The starting design is a nanobody (VHH) modelled against a PWWP domain-containing protein from Pancrustacea. All structures and outcomes here are predictions from computer models, and none has been checked by experiment.

Target sequence: MTEGYKLGDLVWAKMKGFSPWPGRVSIPTPELKHPKKGMSVQCIYFFGTNNYAWIEEHNIKPYQEHKEQLIKSSKSAAFKEACNQIEDYIVHPEVR

Starting nanobody: EVQLVESGGGLVQAGGSLRLSCVASGITDGLNHMAWYRQPPGNERDWVATILNSIKVYADSVKGRFTVSRDNAKNTLYLQMNSLEPEDTATYYCWDRSNRIWGQGTLVTVSS

Folding the sequences together gives this model.
């Protein structure tokens, strides 16, 4: 069942080799080439690392509904900073 | 070109309810990324609630008591405030993240 993501949706996104990571659905940069057709992907901006990647939809979960569990996914400083950034994005009008 | 006008503020007794409205004009992308803030007298502006597409997020102090919603046909964002407490006394502002504009504010006073 597809969830139907929209631009700006806040998410957890899973990349190979990483814990689930906070991000938002975004418009890709010109340098980021779309994967081959037949893939259900979304372009995700990752908080903390400030990079973009195409993520298959089955590796994406809505942010708020899964926050309680997934915010504990890593103890790394980088992960904690990413979590701080998405929370600041929600509450601070000046955050991108 | 985009303007936000809040209304619905007033004096209400503790335990009461109030619904605020934020009417938008000049919006071209809908009310997709909106928020409510409040500024208690003599204090800094505090975040209250955010609506991002279909997701709604609330400050802990209002969770369970306040509900944000929108009616895109009327270009209006709402804040339903129930079980009001004196600590909810503030000027309430709506914020449009996409256009980075504030409304003028509407004053809510909750008497004990």
């Amino acid at each position: 069942m597809t969830e139907g993501y929209k631009l700006g949706d806040l998410v957890w996104a899973k990349m190979k080799g990483f814990s689930p990571w906070p991000g938002r659905v975004s418009i890709p940069t010109p340098e980021l080439k779309h994967p081959k057709k037949g893939m259900s992907v979304q372009c995700i901006y990752f908080f903390g690392t400030n990079n973009y990647a195409w993520i298959e939809e089955h590796n994406i979960k809505p942010y708020q509904e899964h926050k309680e569990q997934l915010i504990k996914s890593s103890k790394s400083a980088a992960f904690k900073e990413a979590c701080n950034q998405i929370e600041d994005y929600i509450v601070h009008p000046e955050v991108r | 070109e985009v303007q936000l006008v809040e209304s619905g503020g007033g004096l209400v007794q503790a335990g009461g309810s109030l619904r605020l409205s934020c009417v938008a004009s000049g919006i071209t992308d809908g009310l997709n990324h909106m928020a409510w803030y409040r500024q208690p007298p003599g204090n800094e502006r505090d975040w209250v609630a955010t609506i991002l597409n279909s997701i709604k997020v609330y400050a802990d102090s209002v969770k369970g008591r306040f509900t944000v919603s929108r009616d895109n046909a009327k270009n209006t964002l709402y804040l339903q405030m129930n079980s009001l407490e004196p600590e909810d006394t503030a000027t309430y502002y709506c914020w449009d993240r996409s256009n980075r504009i504030w409304g003028q504010g509407t004053l809510v006073t909750v008497s004990s």

Residues are numbered sequentially along each chain, without an antibody numbering scheme.

The nanobody sits across a helix and loop near the target's C-terminus and a patch near its N-terminus. Its framework residues W47, Y37 and W102 meet the target's V91 and P93. In CDR3, W95 also rests on P93, while R97 and R100 hydrogen bond to the nearby target backbone. CDR2 reaches the target's L7, D9, L10, Q64 and I90. Each variant is made from the working design, the best so far, and compared with it.

In the nanobody's CDR2, V57 lies against the target's Q64 and I90. What does V57H do?

Result: The variant ranks higher and becomes the working design. H57 keeps both contacts and adds a hydrogen bond to Q64. The likely advantage is a ring that can both cover nonpolar surface and pair with a polar amide.

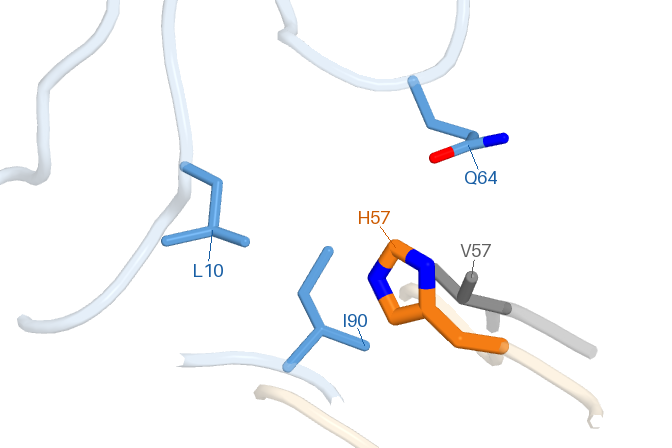
V57H beside the target's L10, Q64 and I90, with the old side chain gray, the new one orange and target residues blue. Only one of the repeated predictions is pictured each time, with dashes for its possible hydrogen bonds; only those that persist from model to model count as bonds in the text.

R97 in CDR3 leans on the target's Y89 and hydrogen bonds to the backbone of Y89 and V95. How does R97M fare?

Result: It is predicted to weaken binding greatly and is discarded. The model cannot place the variant with confidence. Methionine is long and flexible, but it probably fails to replace a charged tip that donates hydrogen bonds to backbone carbonyls.

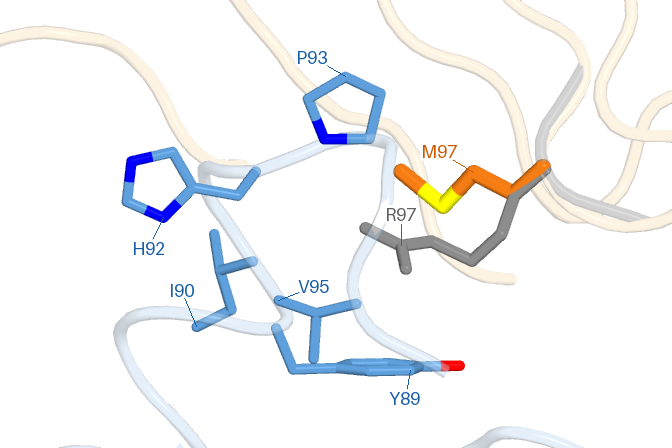
R97M overlaid on the working design's pose, near the target's Y89, H92, P93 and V95.

W95, also in CDR3, rests on the target's P93. What follows from W95I?

Result: The ranking is essentially unchanged, and W95 stays. I95 still meets P93. The nanobody's W102 loses that proline, while R97 gains it, along with a hydrogen bond to the backbone of I90. A smaller hydrophobic residue seems adequate, perhaps because its neighbours adjust.

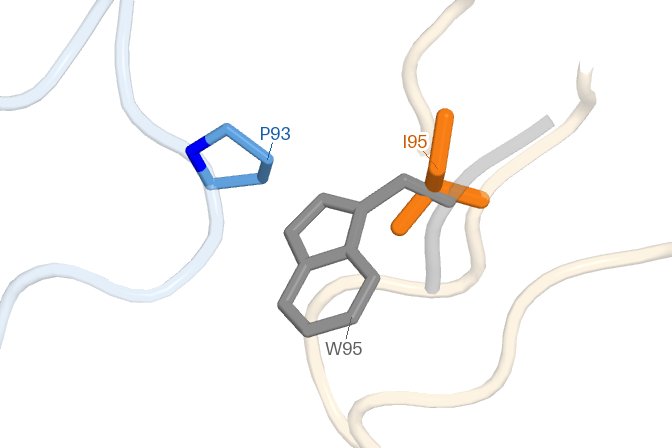
W95I next to the target's P93.

The nanobody's R97 reaches past the target's Y89 ring to the backbone of Y89 and V95. What happens with R97S?

Result: The variant comes out far behind in the prediction, with no dependable binding position, so R97 remains. Serine can donate a hydrogen bond, but it is uncharged and probably much too short to span the gap.

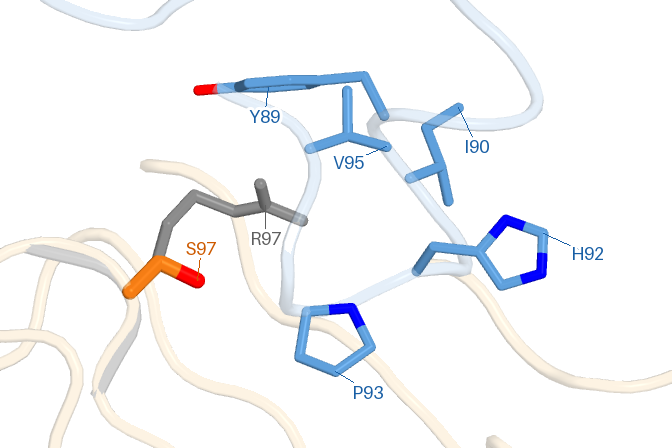
R97S superimposed on the working design's pose, with the target's Y89, H92, P93 and V95.

T50 in CDR2 hydrogen bonds to the backbone of the target's I90. What is the effect of T50V?

Result: The modelled interface deteriorates sharply, leaving the pose uncertain, and T50 is kept. Valine has nearly the shape of threonine, with a methyl in place of the hydroxyl. A nonpolar group may be poorly tolerated so close to the target's polar backbone.

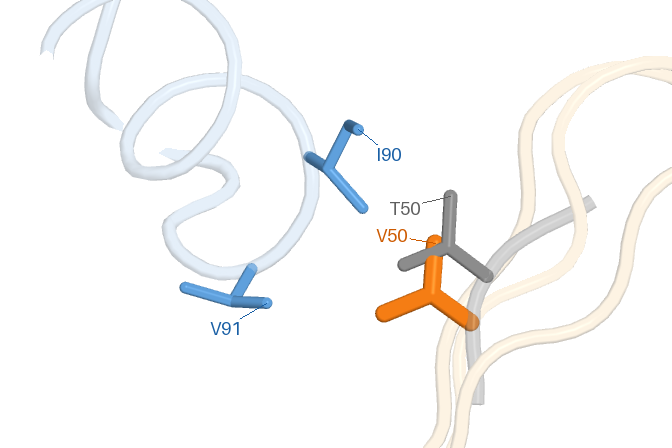
T50V near the target's I90 and V91.

With R97 still bonded to the target's backbone at Y89 and V95, how does R97N compare?

Result: It ranks far lower and is dropped, with no reliable docking found. Asparagine offers an amide donor, but lacks arginine's reach and positive charge. Polarity alone appears insufficient here.

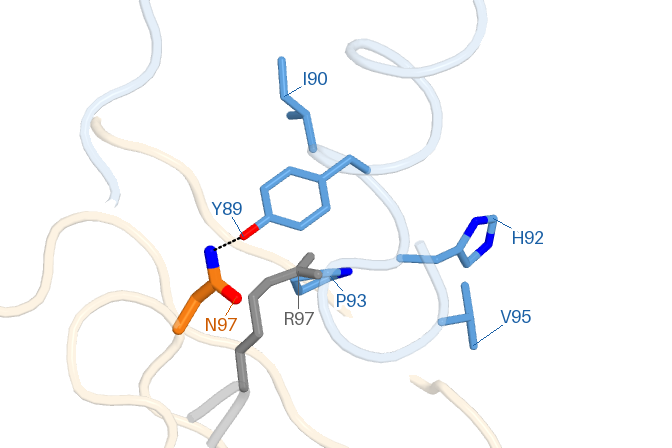
R97N alongside the target's Y89, H92, P93 and V95.

The nanobody's H57 contacts the target's Q64 and I90 and hydrogen bonds to Q64, while R97 engages Y89 and V95. What does H57M/R97K do?

Result: The pair is predicted to strengthen binding, and both mutations enter the working design. M57 gives up the hydrogen bond but touches L10 as well as Q64 and I90. K97 keeps arginine's contacts and adds hydrogen bonds to the backbone of H92 and P93. Elsewhere, the nanobody's L52 gains contact with the target's G8, and T50 loses its bond to I90, so that bond alone cannot explain the T50V result.

Methionine may fill the hydrophobic patch better, and lysine's compact ammonium group may suit a cluster of carbonyls. Neither mutation is tried alone, so the credit cannot be divided.

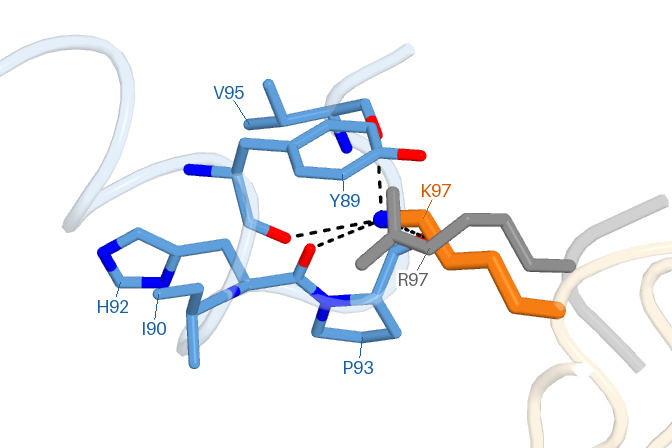
R97K among the target's Y89, I90, H92, P93 and V95.

L52 in CDR2 now covers the target's G8 and L10. How does L52N turn out?

Result: It is expected to hurt badly and is rejected. The model finds no trustworthy arrangement of the complex. Asparagine is close to leucine in size, which suggests that the trouble is a polar amide facing the hydrophobic L10.

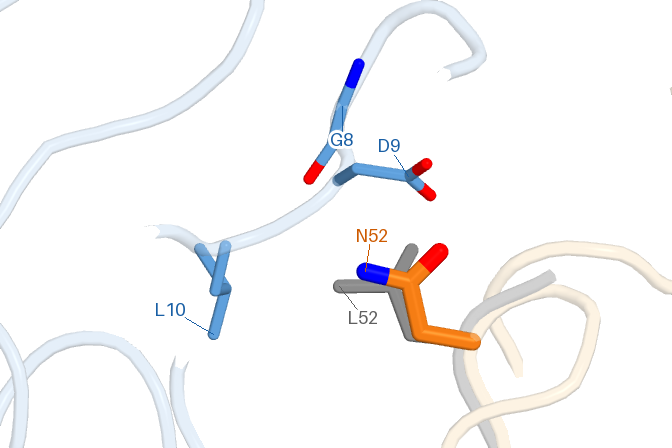
L52N placed on the working design's pose, by the target's G8, D9 and L10.

In the working design, H33 of CDR1 lies against the target's Y89. What comes of H33V?

Result: The ranking falls steeply and the pose becomes doubtful, so H33 stays. A short, branched valine may be unable to meet the tyrosine as a flat ring does, although one substitution cannot separate shape from polarity.

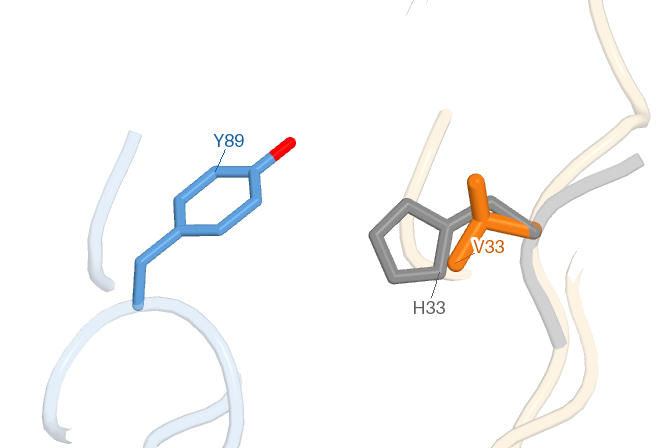
H33V overlaid on the working design's pose, beside the target's Y89.

The nanobody's L52 touches the target's G8 and L10, and K97 bonds to the backbone of Y89, H92, P93 and V95. What about L52F/K97R?

Result: This variant lands far behind in the prediction, without a credible pose, and neither mutation is kept. Arginine served at 97 in earlier designs, so suspicion falls on a bulky phenylalanine crowding the target's strand. This pair alone cannot establish that.

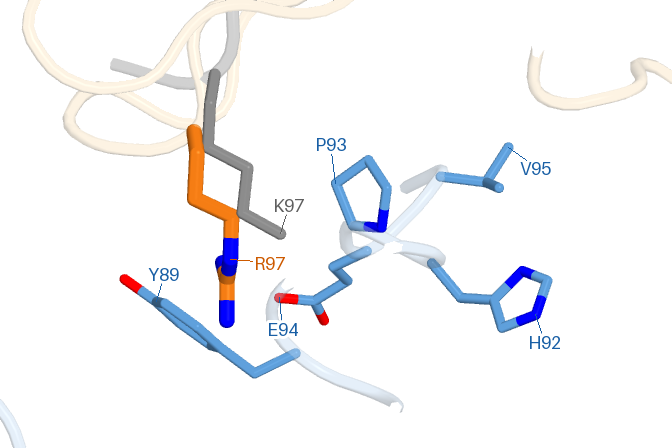
K97R with the target's Y89, H92, P93, E94 and V95.

N53 in CDR2 touches the target's K6 and hydrogen bonds to D9 and the backbone of L7. What does N53R do?

Result: Predicted binding is much weaker, and N53 is retained. R53 keeps the K6 contact and forms a salt bridge with D9, but the bond to L7 disappears. The nanobody's L52 also loses G8, while its I55 gains Q64. The new charge pair apparently cannot make up for a short amide that fits both backbone and side chain.

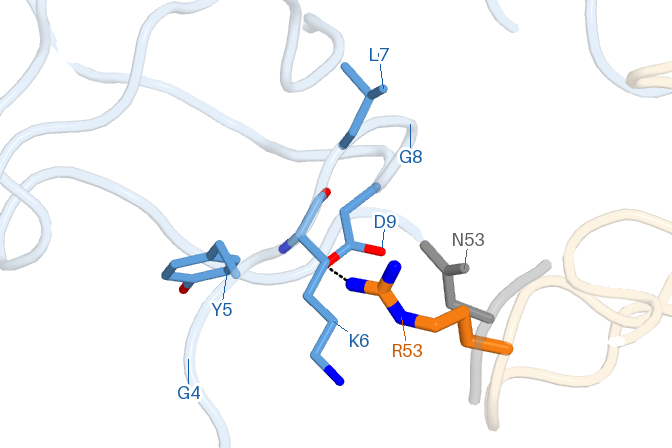
R53 replacing N53 near the target's K6, L7, G8 and D9.

R100 in CDR3 now hydrogen bonds to the backbone of the target's E94 and lies against R96, which shares its positive charge. How does R100Q fare?

Result: It ranks about level, and the working design is unchanged. Q100 still touches R96 and bonds to the backbone of P93. The nanobody's N32 gains a bond to the L7 backbone, but K97 loses its bonds to Y89, H92 and P93. Any relief from charge repulsion may be offset by those losses.

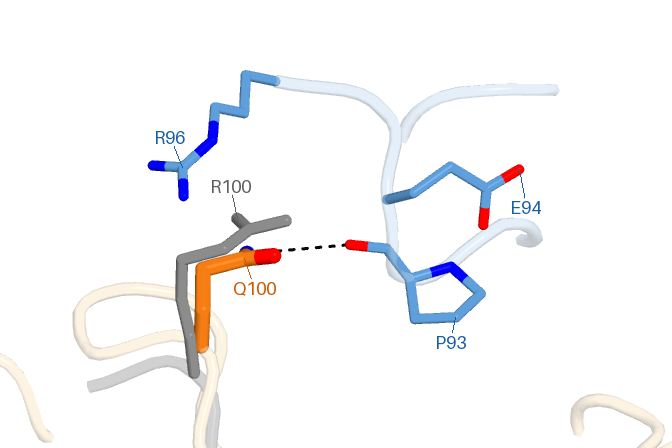
R100Q beside the target's P93, E94 and R96.

With the nanobody's L52 against the target's G8 and L10, and R100 against E94 and R96, what happens with L52F/R100Q?

Result: The modelled interface deteriorates severely, no placement is convincing, and the pair is set aside. Since R100Q alone makes little difference, L52F is the probable cause. Both variants carrying it fare poorly, consistent with too little room for an aromatic ring.

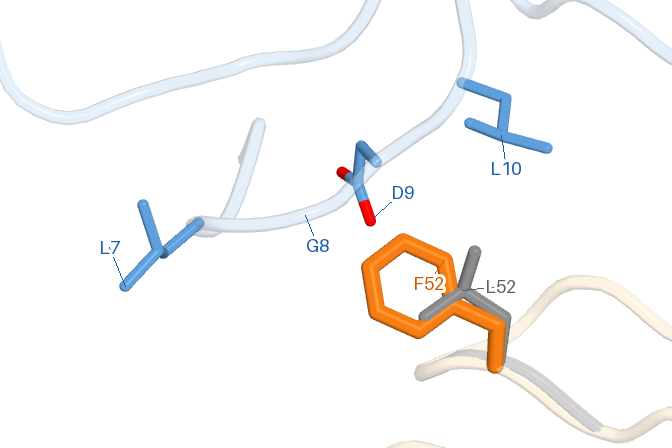
L52F superimposed on the working design's pose, near the target's L7, G8, D9 and L10.

The nanobody's K97 bonds to the target backbone from Y89 to V95, and R100 meets E94 and R96. What is the effect of K97V/R100L?

Result: The variant ranks far lower, its position on the target is unresolved, and both mutations are dropped. Valine can form none of lysine's side-chain hydrogen bonds. That explanation fits the other uncharged replacements at 97, though R100L may contribute too.

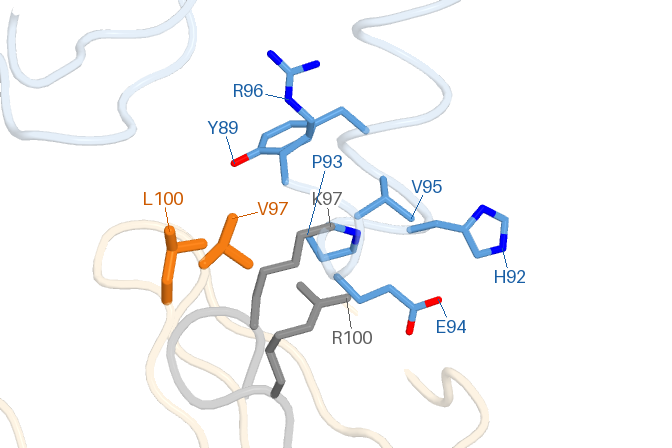
K97V/R100L with the target's Y89, H92, P93, E94, V95 and R96.

The nanobody's N53 links the target's L7 backbone and D9 while touching K6. How does N53H compare?

Result: It is expected to hurt considerably and is not carried forward. H53 preserves the K6 contact and the bond to L7 but loses D9. Arginine and histidine each keep a different one of asparagine's hydrogen-bond partners, suggesting that this site needs both.

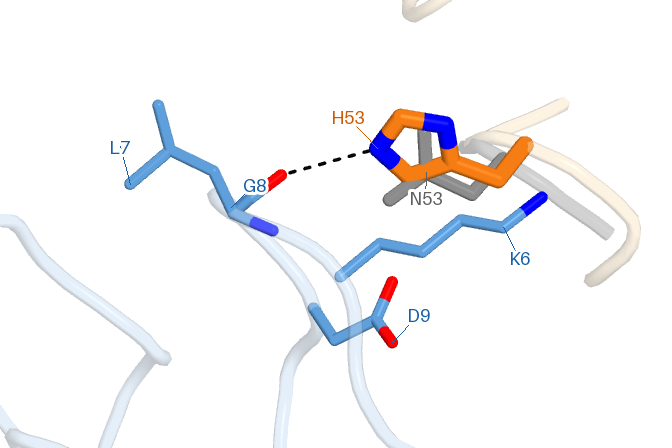
N53H next to the target's K6, L7, G8 and D9.

R100 of the nanobody sits between the target's E94 backbone and the positively charged R96. What follows from R100Y?

Result: The prediction hardly moves, so R100 stays. Y100 lies against R96, with neither the like charge nor the bond to E94. As glutamine is also tolerated, this position seems fairly indifferent to side-chain chemistry.

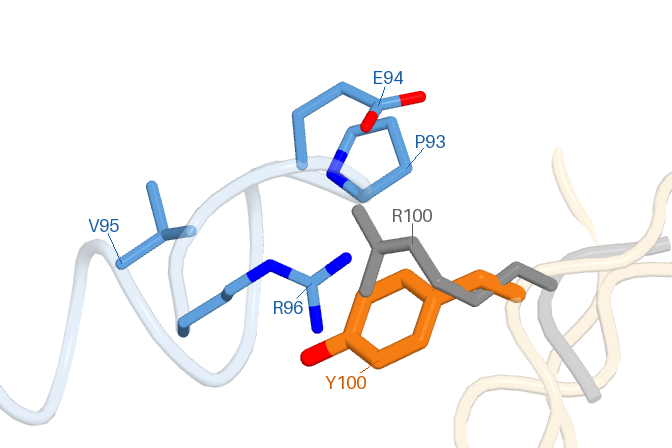
R100Y by the target's P93, E94, V95 and R96.

N32 in CDR1 has no consistent contact with the target, and K56 in CDR2 only grazes the target's Q64. What does N32I/K56P do?

Result: The pair comes out ahead in the prediction and joins the working design. I32 just brushes the target's L7, and P56 remains at the fringe of Q64. These faint contacts do not explain the gain. Proline might stiffen CDR2 and isoleucine might offer L7 a hydrophobic neighbour, but their effects are not separated.

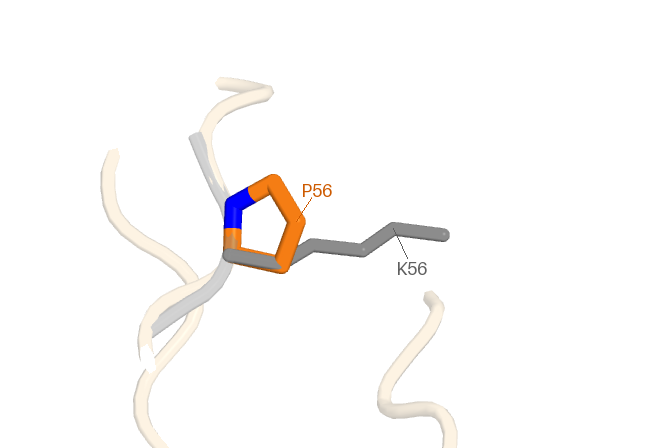
K56P, with no target residue near enough to be drawn.

The nanobody's L52 still lies over the target's G8 and L10. How does L52V turn out?

Result: The modelled interface improves, and the mutation is kept. V52 holds on to L10 and gives up G8. The nanobody's I32 now settles against L7, and T50 regains its hydrogen bond to the I90 backbone. A smaller side chain that is still hydrophobic may let the surrounding loops seat more closely.

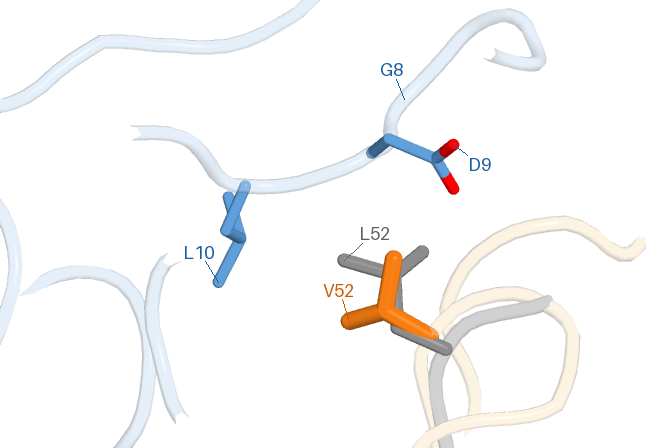
L52V beside the target's G8, D9 and L10.

The best design overall carries N32I/L52V/K56P/V57M/R97K. It ranks far higher than the starting nanobody, and its interface is predicted with confidence.

Final nanobody: EVQLVESGGGLVQAGGSLRLSCVASGITDGLIHMAWYRQPPGNERDWVATIVNSIPMYADSVKGRFTVSRDNAKNTLYLQMNSLEPEDTATYYCWDKSNRIWGQGTLVTVSS

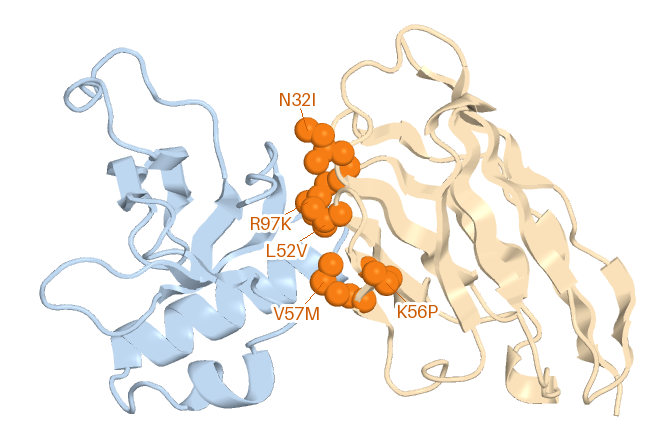
The final complex, with the target pale blue, the nanobody pale orange and side chains that differ from the start as orange spheres.

On this target, the predictions favor a long, positively charged side chain at nanobody position 97, donating hydrogen bonds to the backbone between the target's Y89 and V95. Lysine does this in the best design and arginine serves in earlier ones, while every variant with an uncharged residue there ranks far lower. Nearby, they favor keeping H33 against the target's Y89 and T50 beside the I90 backbone, avoiding valine at either position.

At the N-terminal patch, the predictions favor a compact aliphatic residue at nanobody position 52 against the target's L10, with valine ahead of leucine and both asparagine and phenylalanine best avoided. Position 53 prefers asparagine, which bridges the target's L7 and D9 as arginine and histidine do not. Position 57 accepts histidine or methionine against the target's Q64 and I90. M57, like I32 and P56, is supported only as part of a pair.

The nanobody's Y37, W47 and W102 cover the target's I90, V91 and P93 in the final model, but are never varied. The most freedom appears at position 95, where tryptophan and isoleucine rank alike, and at position 100, where arginine, glutamine and tyrosine do.